Designing a minibinder for a bacterial ATPase domain protein

The target is a bacterial ATPase F1/V1/A1 complex alpha/beta subunit N-terminal domain-containing protein.

Target sequence: MQDLEAVVRELGQTFRLKGTTAVGDVVLIMVDNPLTMLYGLVTGIERDASRLDEWWHLAMQLLSFPPQHAVWTLRTPQFTGREIFTMGGEKRFVKALDFGGQDGVTGNTIPTVVKKPTLRRIK

Starting binder: SKKEARKNYYELTKQLFKFLEKRGISKEKIKLLSLLQGMILFESSGVEDEELEKEFKKIEEEFSKKNPKLKKFFKIQEKIFEILNKLN

In silico complex, binder last:
């Protein structure tokens, strides 16, 4: 279980991915220990009004089997894939994919039912 | 096993189709997402299935012809799999 930073660095050197993240985007998710990969569909991005700094609740449907709902509280550089972050003691990386040629989804594609989370806040 | 891996792929595709269709995602994007997630499922299973790999390649080529930007995305996924295999 080596090195999420090495994978992300190599990806960043090889490819330029989408620089923004929006509802309806598909994101690539990588998690350390063990180093794994999965995709998610962004269902909501809402500001965490309880914080003075700019923090966001990133709601996602993880495209696992079976599909799972997740809400991660992240800063803008983290959910746009500019930083690797730690959650629950494990390093993670999230970056939106550029499918090209069109916008992702229509403006009302995903009604989000965001469960009041027990999610760990990011350092 | 090959049979179990194919079954999981078809079940995943069916599940994703229903889930994403309810959310207004276009059928073209649903096919693309099903392909991508199926590739991850198949790769993580460790099962070798030459026929399914050829099918993935055919679908990938279809998408790349319709939308050349997806060619870059498929290369990114291939690179990620190579990196993950090296780290093991």
């Amino acid at each position: 279980m080596q090195d999420l930073e090495a994978v992300v660095r190599e990806l960043g050197q090889t490819f330029r991915l989408k620089g923004t993240t929006a509802v309806g985007d598909v994101v690539l998710i990588m998690v350390d220990n063990p180093l794994t990969m999965l995709y998610g569909l962004v269902t909501g991005i809402e500001r965490d009004a309880s914080r003075l700094d700019e923090w966001w609740h990133l709601a996602m449907q993880l495209l696992s089997f079976p599909p799972q709902h997740a809400v991660w509280t992240l800063r803008t550089p983290q959910f746009t894939g500019r930083e690797i972050f730690t959650m629950g003691g494990e390093k993670r990386f999230v970056k939106a994919l550029d499918f090209g040629g069109q916008d992702g989804v229509t403006g009302n594609t995903i009604p989000t039912v965001v469960k009041k989370p027990t999610l760990r806040r990011i350092k | 096993s090959k049979k179990e891996a194919r079954k999981n792929y078809y079940e995943l595709t069916k599940q994703l189709f229903k889930f994403l269709e309810k959310r207004g995602i276009s059928k073209e994007k649903i096919k693309l997402l099903s392909l991508l997630q199926g590739m991850i499922l198949f790769e993580s299973s460790g099962v070798e299935d030459e026929e399914l790999e050829k099918e993935f390649k055919k679908i990938e080529e279809e998408f790349s012809k319709k939308n050349p930007k997806l060619k870059k995305f498929f290369k990114i996924q291939e690179k990620i799999f190579e990196i993950l295999n090296k780290l093991n």

All structures and binding outcomes here are computed predictions, not measurements.

1. Q: Do the binder replacements N67→E, in a loop, and Q77→E, in helix 4, damage the interface? The starting design has no reliable docked position, so neither residue has known partners. A: Yes, binding likely suffers. Both neutral amides become negatively charged, but the variant has no dependable pose to show why that matters. The start remains the incumbent, the best design so far.

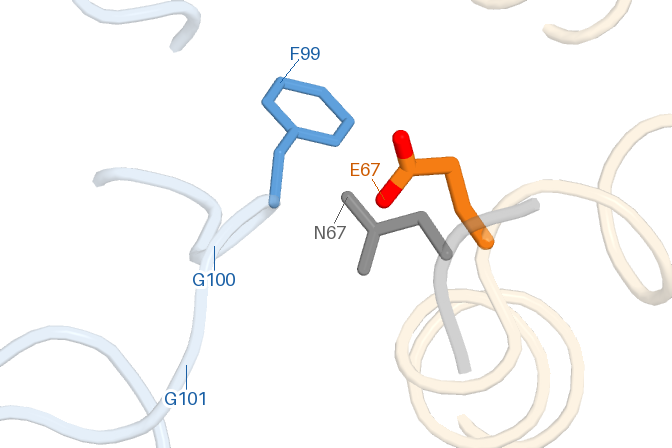
N67→E near target F99, G100 and G101, with the old side chain gray, the new one orange and target residues blue. Only one of the repeated predictions is pictured each time, with dashes for its possible hydrogen bonds; some don't hold up in repeat predictions, and the text doesn't count them.

2. Q: Would I76→R, at a helix 4 position with no established contacts, count as affinity-maturing? A: No, it erodes predicted affinity. Docking stays uncertain. Trading a compact hydrocarbon for a long, charged side chain may cost hydrophobic packing, though no contacts confirm it.

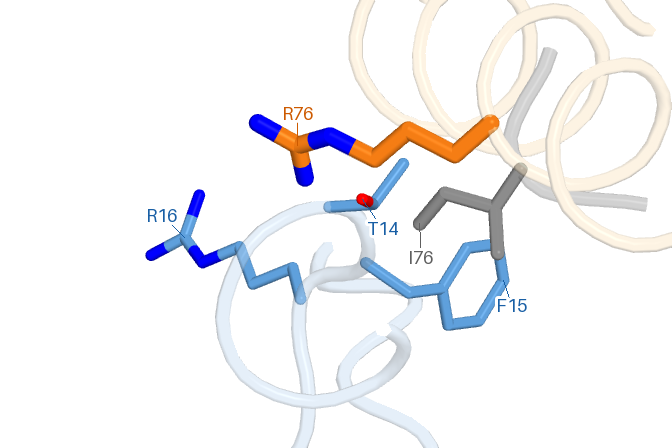
I76→R near target T14, F15 and R16, with the old binder overlaid on the new pose.

3. Q: Is complex formation favoured or disfavoured by I40→M in helix 2 with K69→N in helix 4, both without known partners? A: Disfavoured, the model predicts. One replacement adds flexibility and the other removes a charge, but with the complex unresolved, neither can be singled out.

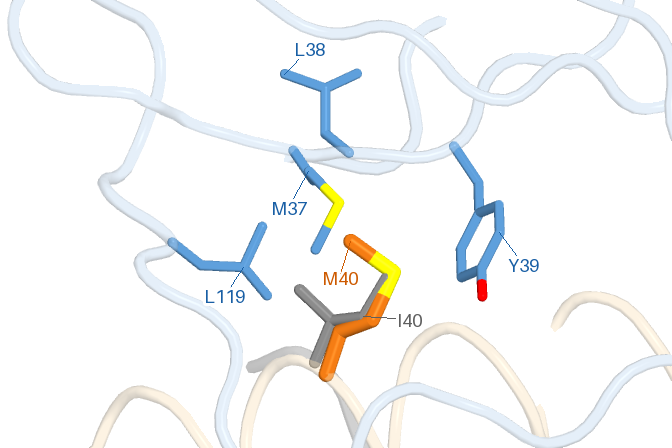
I40→M near target M37, L38 and Y39, with the old binder overlaid on the new pose.

4. Q: What happens to binding with I25→L in a loop, K29→E in helix 2 and I76→K in helix 4? None has a defined contact. A: Predicted binding decreases, and the binder still finds no clear site. A positive charge at 76 again accompanies a loss, although the charge reversal at 29 or the reshaped loop residue could contribute.

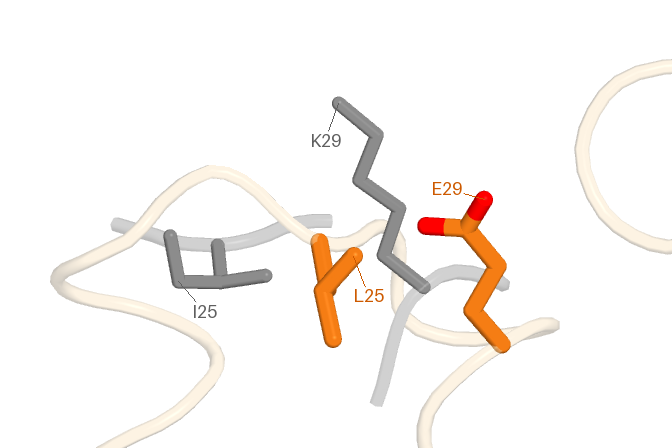
K29→E and I25→L, with the old binder overlaid on the new pose and no target residue close enough to draw.

5. Q: How do L33→F in helix 2 and F73→E and I76→M in helix 4 rate: helpful, harmful or neutral? Their surroundings on the target are unknown. A: Harmful, by prediction. No trustworthy pose emerges. Exchanging an aromatic ring for an acid at 73 is the most drastic chemical change, making it a suspect but no more.

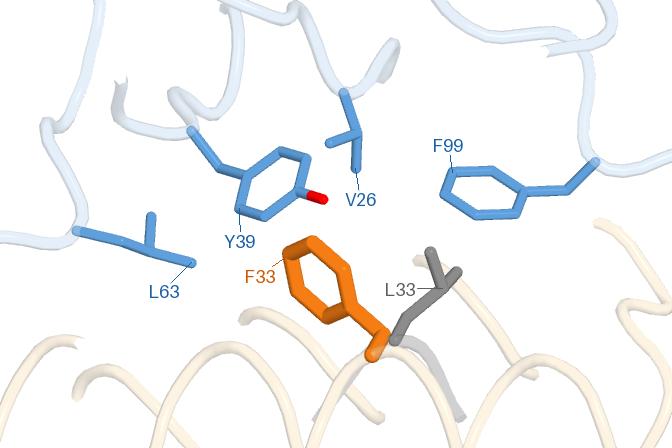
L33→F near target V26, Y39, L63 and F99, with the old binder overlaid on the new pose.

6. Q: Does pairing L32→K in helix 2 with I76→V in helix 4 damage the interface? Neither has an assigned partner. A: Yes, binding is expected to weaken. Both replacements reduce hydrophobic character, but there is no credible interface against which to test that explanation.

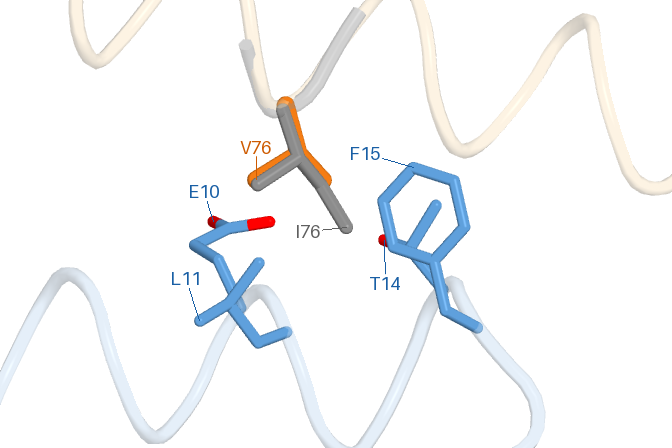
I76→V near target E10, L11, T14 and F15, with the old binder overlaid on the new pose.

7. Q: Would I76→K with I83→A mature affinity? Both sit in helix 4, with their contacts undetermined. A: No, modelled affinity falls, and placement remains unclear. Every variant with a positive residue at 76 has lost ground, which casts suspicion on the lysine without clearing the alanine.

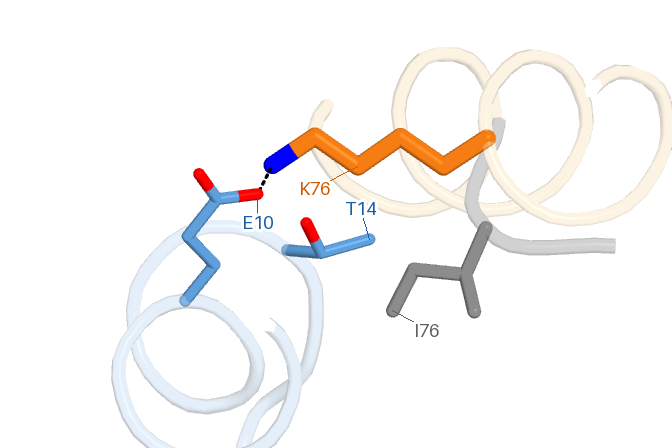
I76→K near target E10 and T14, with the old binder overlaid on the new pose.

8. Q: Is the complex favoured or disfavoured by L33→W alone, at a helix 2 position with no known partner? A: Disfavoured in the prediction, again without a firm pose. Both aromatics tried at 33 have accompanied losses, so a bulky ring may fit poorly there.

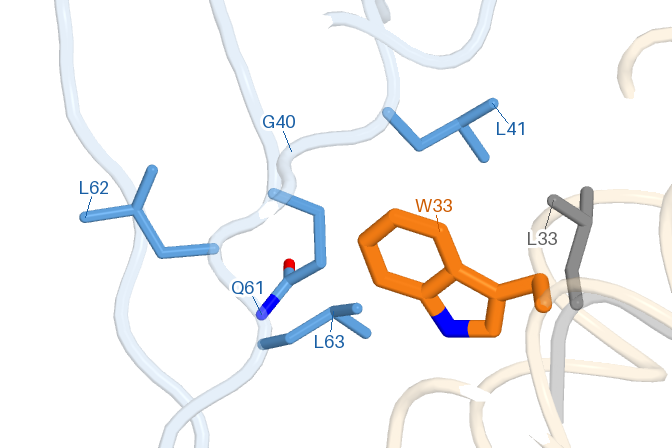
L33→W near target L41, Q61 and L63, with the old binder overlaid on the new pose.

9. Q: What does binding do after L20→F in helix 1 and L36→V in helix 2? Neither leucine has established contacts. A: It is predicted to decrease. One side chain grows and the other shrinks, and the uncertain docking explains nothing further. The starting design is still the incumbent.

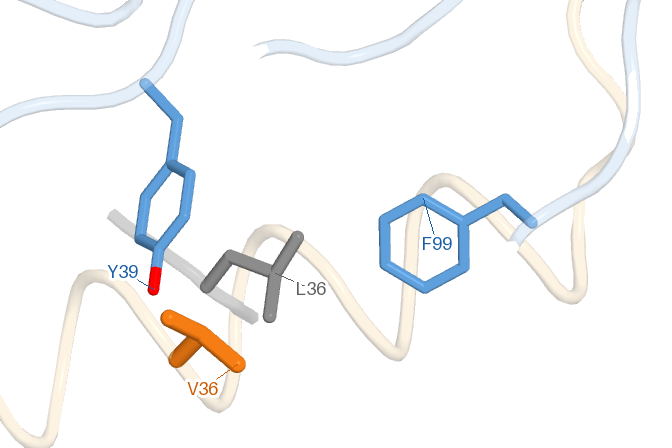
L36→V near target Y39 and F99.

10. Q: Does I40→V in helix 2 with I83→A in helix 4 help, hurt or do neither? Neither isoleucine has a known partner. A: It helps predicted binding, and the variant becomes the incumbent. The binder now docks convincingly. Its V40 rests against M37 and Y39 on a target strand, while A83 grazes target V7. Smaller side chains may let the helices settle closer, though the credit cannot be divided.

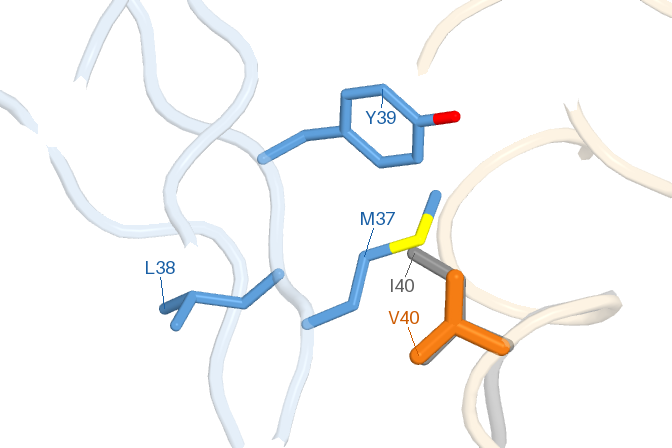
I40→V near target M37, L38 and Y39.

11. Q: Do L33→I, L36→Y and K79→H damage the interface? In the incumbent, L33 meets target V26 and L63, L36 meets target Y39 and F99, and K79 forms a salt bridge with target E10. A: Yes, predicted binding suffers badly, and the defined pose is lost. Tyrosine may crowd the target's aromatic rings, while mostly uncharged histidine is a poor substitute in a salt bridge.

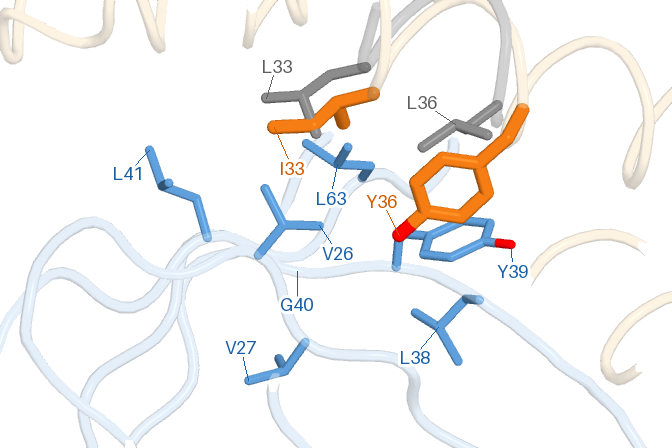
L36→Y and L33→I near target V26, Y39, L41 and L63, with the variant overlaid on the earlier pose.

12. Q: Is L33→I with L70→I an affinity-maturing change? L33 touches target V26 and L63, and L70, in helix 4, touches target F99. A: No, predicted affinity stays about flat, and the incumbent stands. I33 keeps V26 but loses L63, I70 keeps F99, and binder L20 picks up target L41. Isoleucine seems tolerable at 33, which points to L36→Y, K79→H or both as the previous variant's problem.

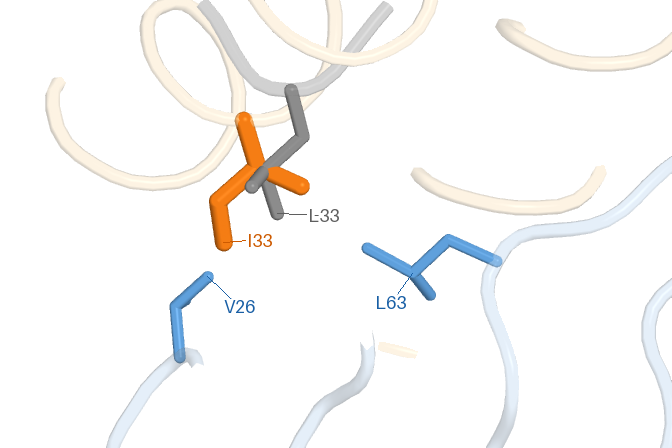
L33→I near target V26 and L63.

13. Q: Does L84→M favour or disfavour the complex? This helix 4 leucine lies against target L35 and M37. A: It favours it, according to the model, and is carried forward. The pose shifts, and M84 retains both partners while also reaching target T36. Methionine's longer, more flexible chain probably follows this largely hydrophobic surface better.

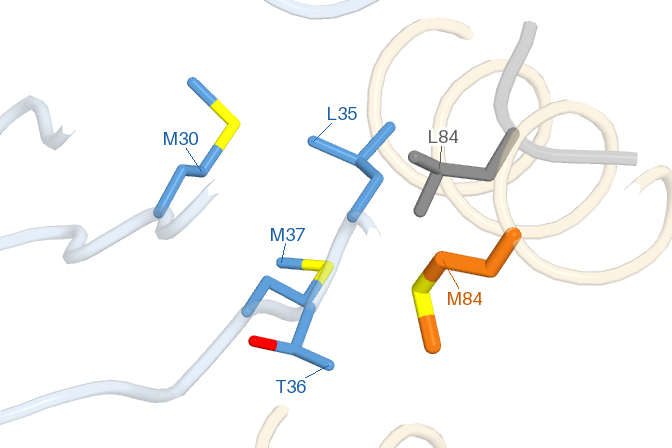
L84→M near target M30, L35, T36 and M37.

14. Q: What happens with A83→K and L87→I? Both positions lie near the end of helix 4 and only brush target L35. A: Predicted binding drops sharply, and the binder no longer docks reliably. Such light contacts do not explain so large a loss. A long, charged lysine may be unwelcome beside L35, or the branched isoleucine may disturb the helix end.

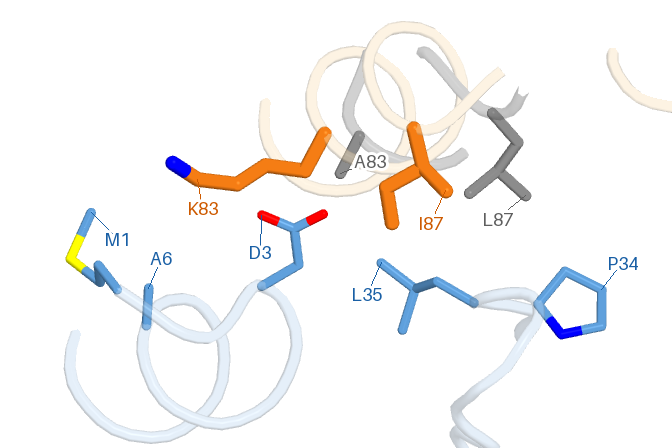
A83→K and L87→I near target D3, A6, P34 and L35, with the variant overlaid on the earlier pose.

15. Q: Are L70→F and Q77→W helpful, harmful or neutral? L70 leans on target F99, while Q77 touches target M37 and hydrogen-bonds to target Y39. A: Very harmful in the model, leaving no dependable pose. Tryptophan is unlikely to reproduce glutamine's hydrogen bond, and either new ring could be too large for its site.

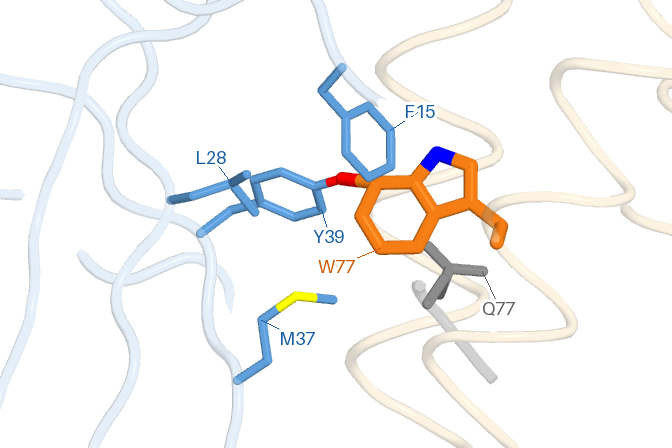
Q77→W near target F15, L28, M37 and Y39.

16. Q: Would I80→R with L87→M damage the interface? I80, in helix 4, nestles among target V7, M30 and M37, and L87 skims target L35. A: Yes, binding likely suffers severely, and docking becomes uncertain. Arginine is the likelier cause, since burying a charge among hydrophobic side chains is costly, but it is not tested alone.

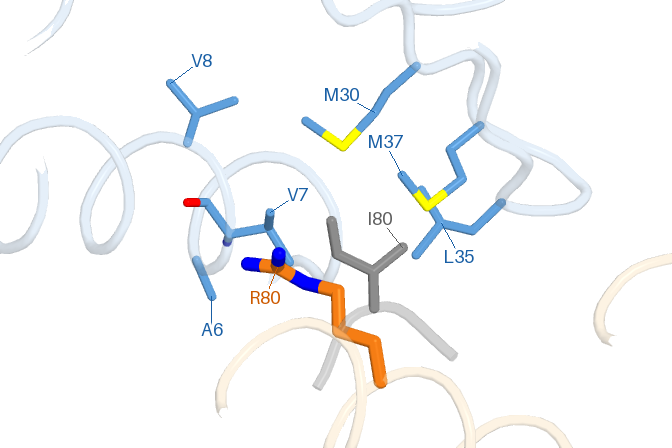
I80→R near target V7, M30, L35 and M37, with the variant overlaid on the earlier pose.

17. Q: Do E28→N and I80→H mature affinity? E28, in helix 2, has only a glancing contact with target Q102, while I80 sits against target V7, M30 and M37. A: No, predicted affinity erodes steeply, and the pose again loses definition. Histidine's nitrogens would find little to bond with among those side chains. Together with the arginine result, this suggests that position 80 dislikes polarity.

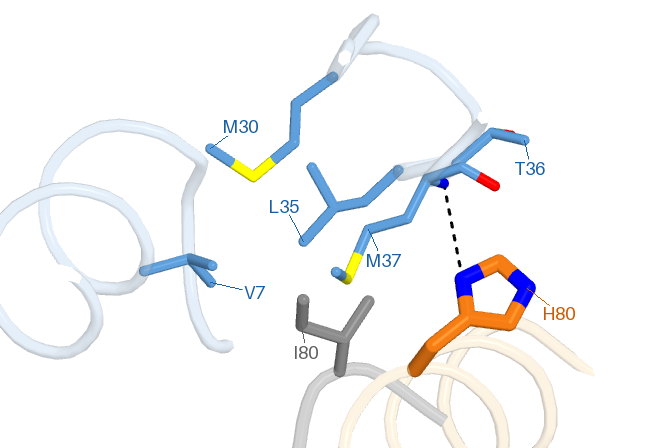
I80→H near target V7, M30, L35, T36 and M37.

18. Q: Is complex formation favoured or disfavoured by F19→I and A83→T? F19, in helix 1, contacts target Q61, and A83 just reaches target L35. A: Strongly favoured in the prediction, giving a new incumbent. The pose shifts: I19 meets target Q61 and P67, and T83 lightly touches target V7. Binder L16, R23 and I25 gain target P67, T43 and L41 respectively, while binder I76 and K79 lose their packing against target L11 and E10. Removing the ring may let helix 1 lie closer, though threonine's share is unknown.

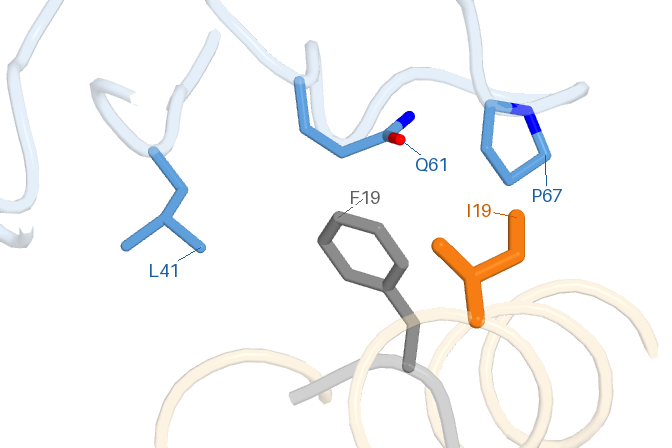
F19→I near target L41, Q61 and P67.

19. Q: What do K69→L, I76→F and I80→F, all in helix 4, do to binding? K69 touches target F99 and G100 and forms a salt bridge with target D98, but lies near the like-charged target R16. I76 touches target T14 and F15, and I80 touches target V7, L11 and M37. A: Predicted binding increases, and all three are kept. L69 retains F99, shedding both the salt bridge and the repulsion. F76 covers target V7, L11 and F15, and F80 spreads over target V7, M30, L35, T36 and M37. Binder K72, F73 and K79 gain target F15, L28 and E10 respectively, while binder L16, V40 and M84 lose target P67, Y39 and T36. The rings probably fill the hydrophobic surface more fully, suggesting that polarity rather than size was the earlier trouble at 80. No replacement here is tested alone.

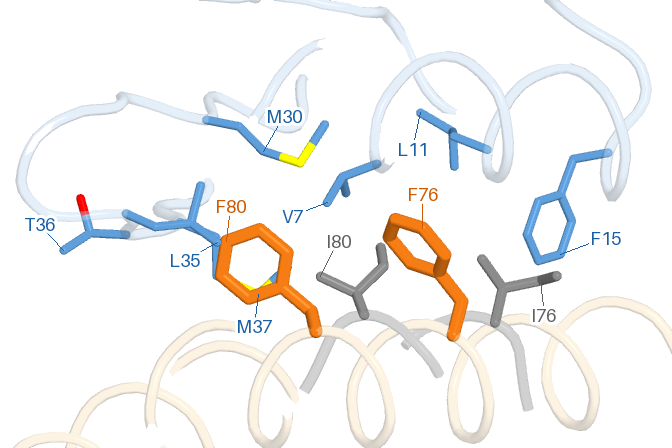
I80→F and I76→F near target V7, L11, F15, M30, L35 and M37.

This last variant is the best overall, with a confidently modelled interface and far better predicted binding than the start. It carries F19→I, I40→V, K69→L, I76→F, I80→F, I83→T and L84→M.

Final binder: SKKEARKNYYELTKQLFKILEKRGISKEKIKLLSLLQGMVLFESSGVEDEELEKEFKKIEEEFSKKNPLLKKFFKFQEKFFETMNKLN

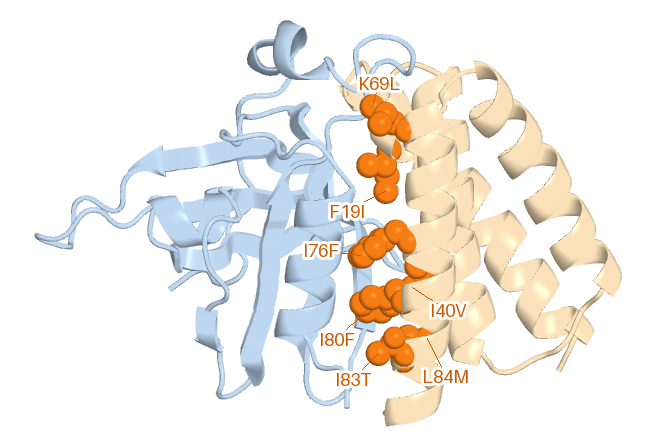
The whole final complex, with the target pale blue, the binder pale orange and side chains that differ from the start as orange spheres.

The predictions favour a broad hydrophobic face with a few well-placed polar groups. On binder helix 4, F73, F76 and F80 cover the patch that includes target V7, L11, F15, L28, M30 and M37, while L69 and L70 meet target F99. Positions 76 and 80 appear to suit large nonpolar rings. Position 83, beside target L35, does well with a small residue. Methionine at 84 helps on its own, although it is not among the final design's main contacts.

On helices 1 and 2, the predictions favour mostly aliphatic side chains: I19 against target Q61 and P67, L33 against target V26 and L63, L36 against target Y39, and V40 against target M37. Binder L12 and L41 flank target F65. The polar links worth preserving are binder Q37 and Q77 to target Y39, binder N67 to the backbone of target F99, and the salt bridge from binder K79 to target E10.

The predictions argue against positive charge at binder positions 76 and 83, polar or charged residues at 80, and bulky rings at 33, 36, 70 and 77. Most of those warnings come from combined replacements. Only I76→R and L33→W are tested singly, and both before the binder has a reliable pose.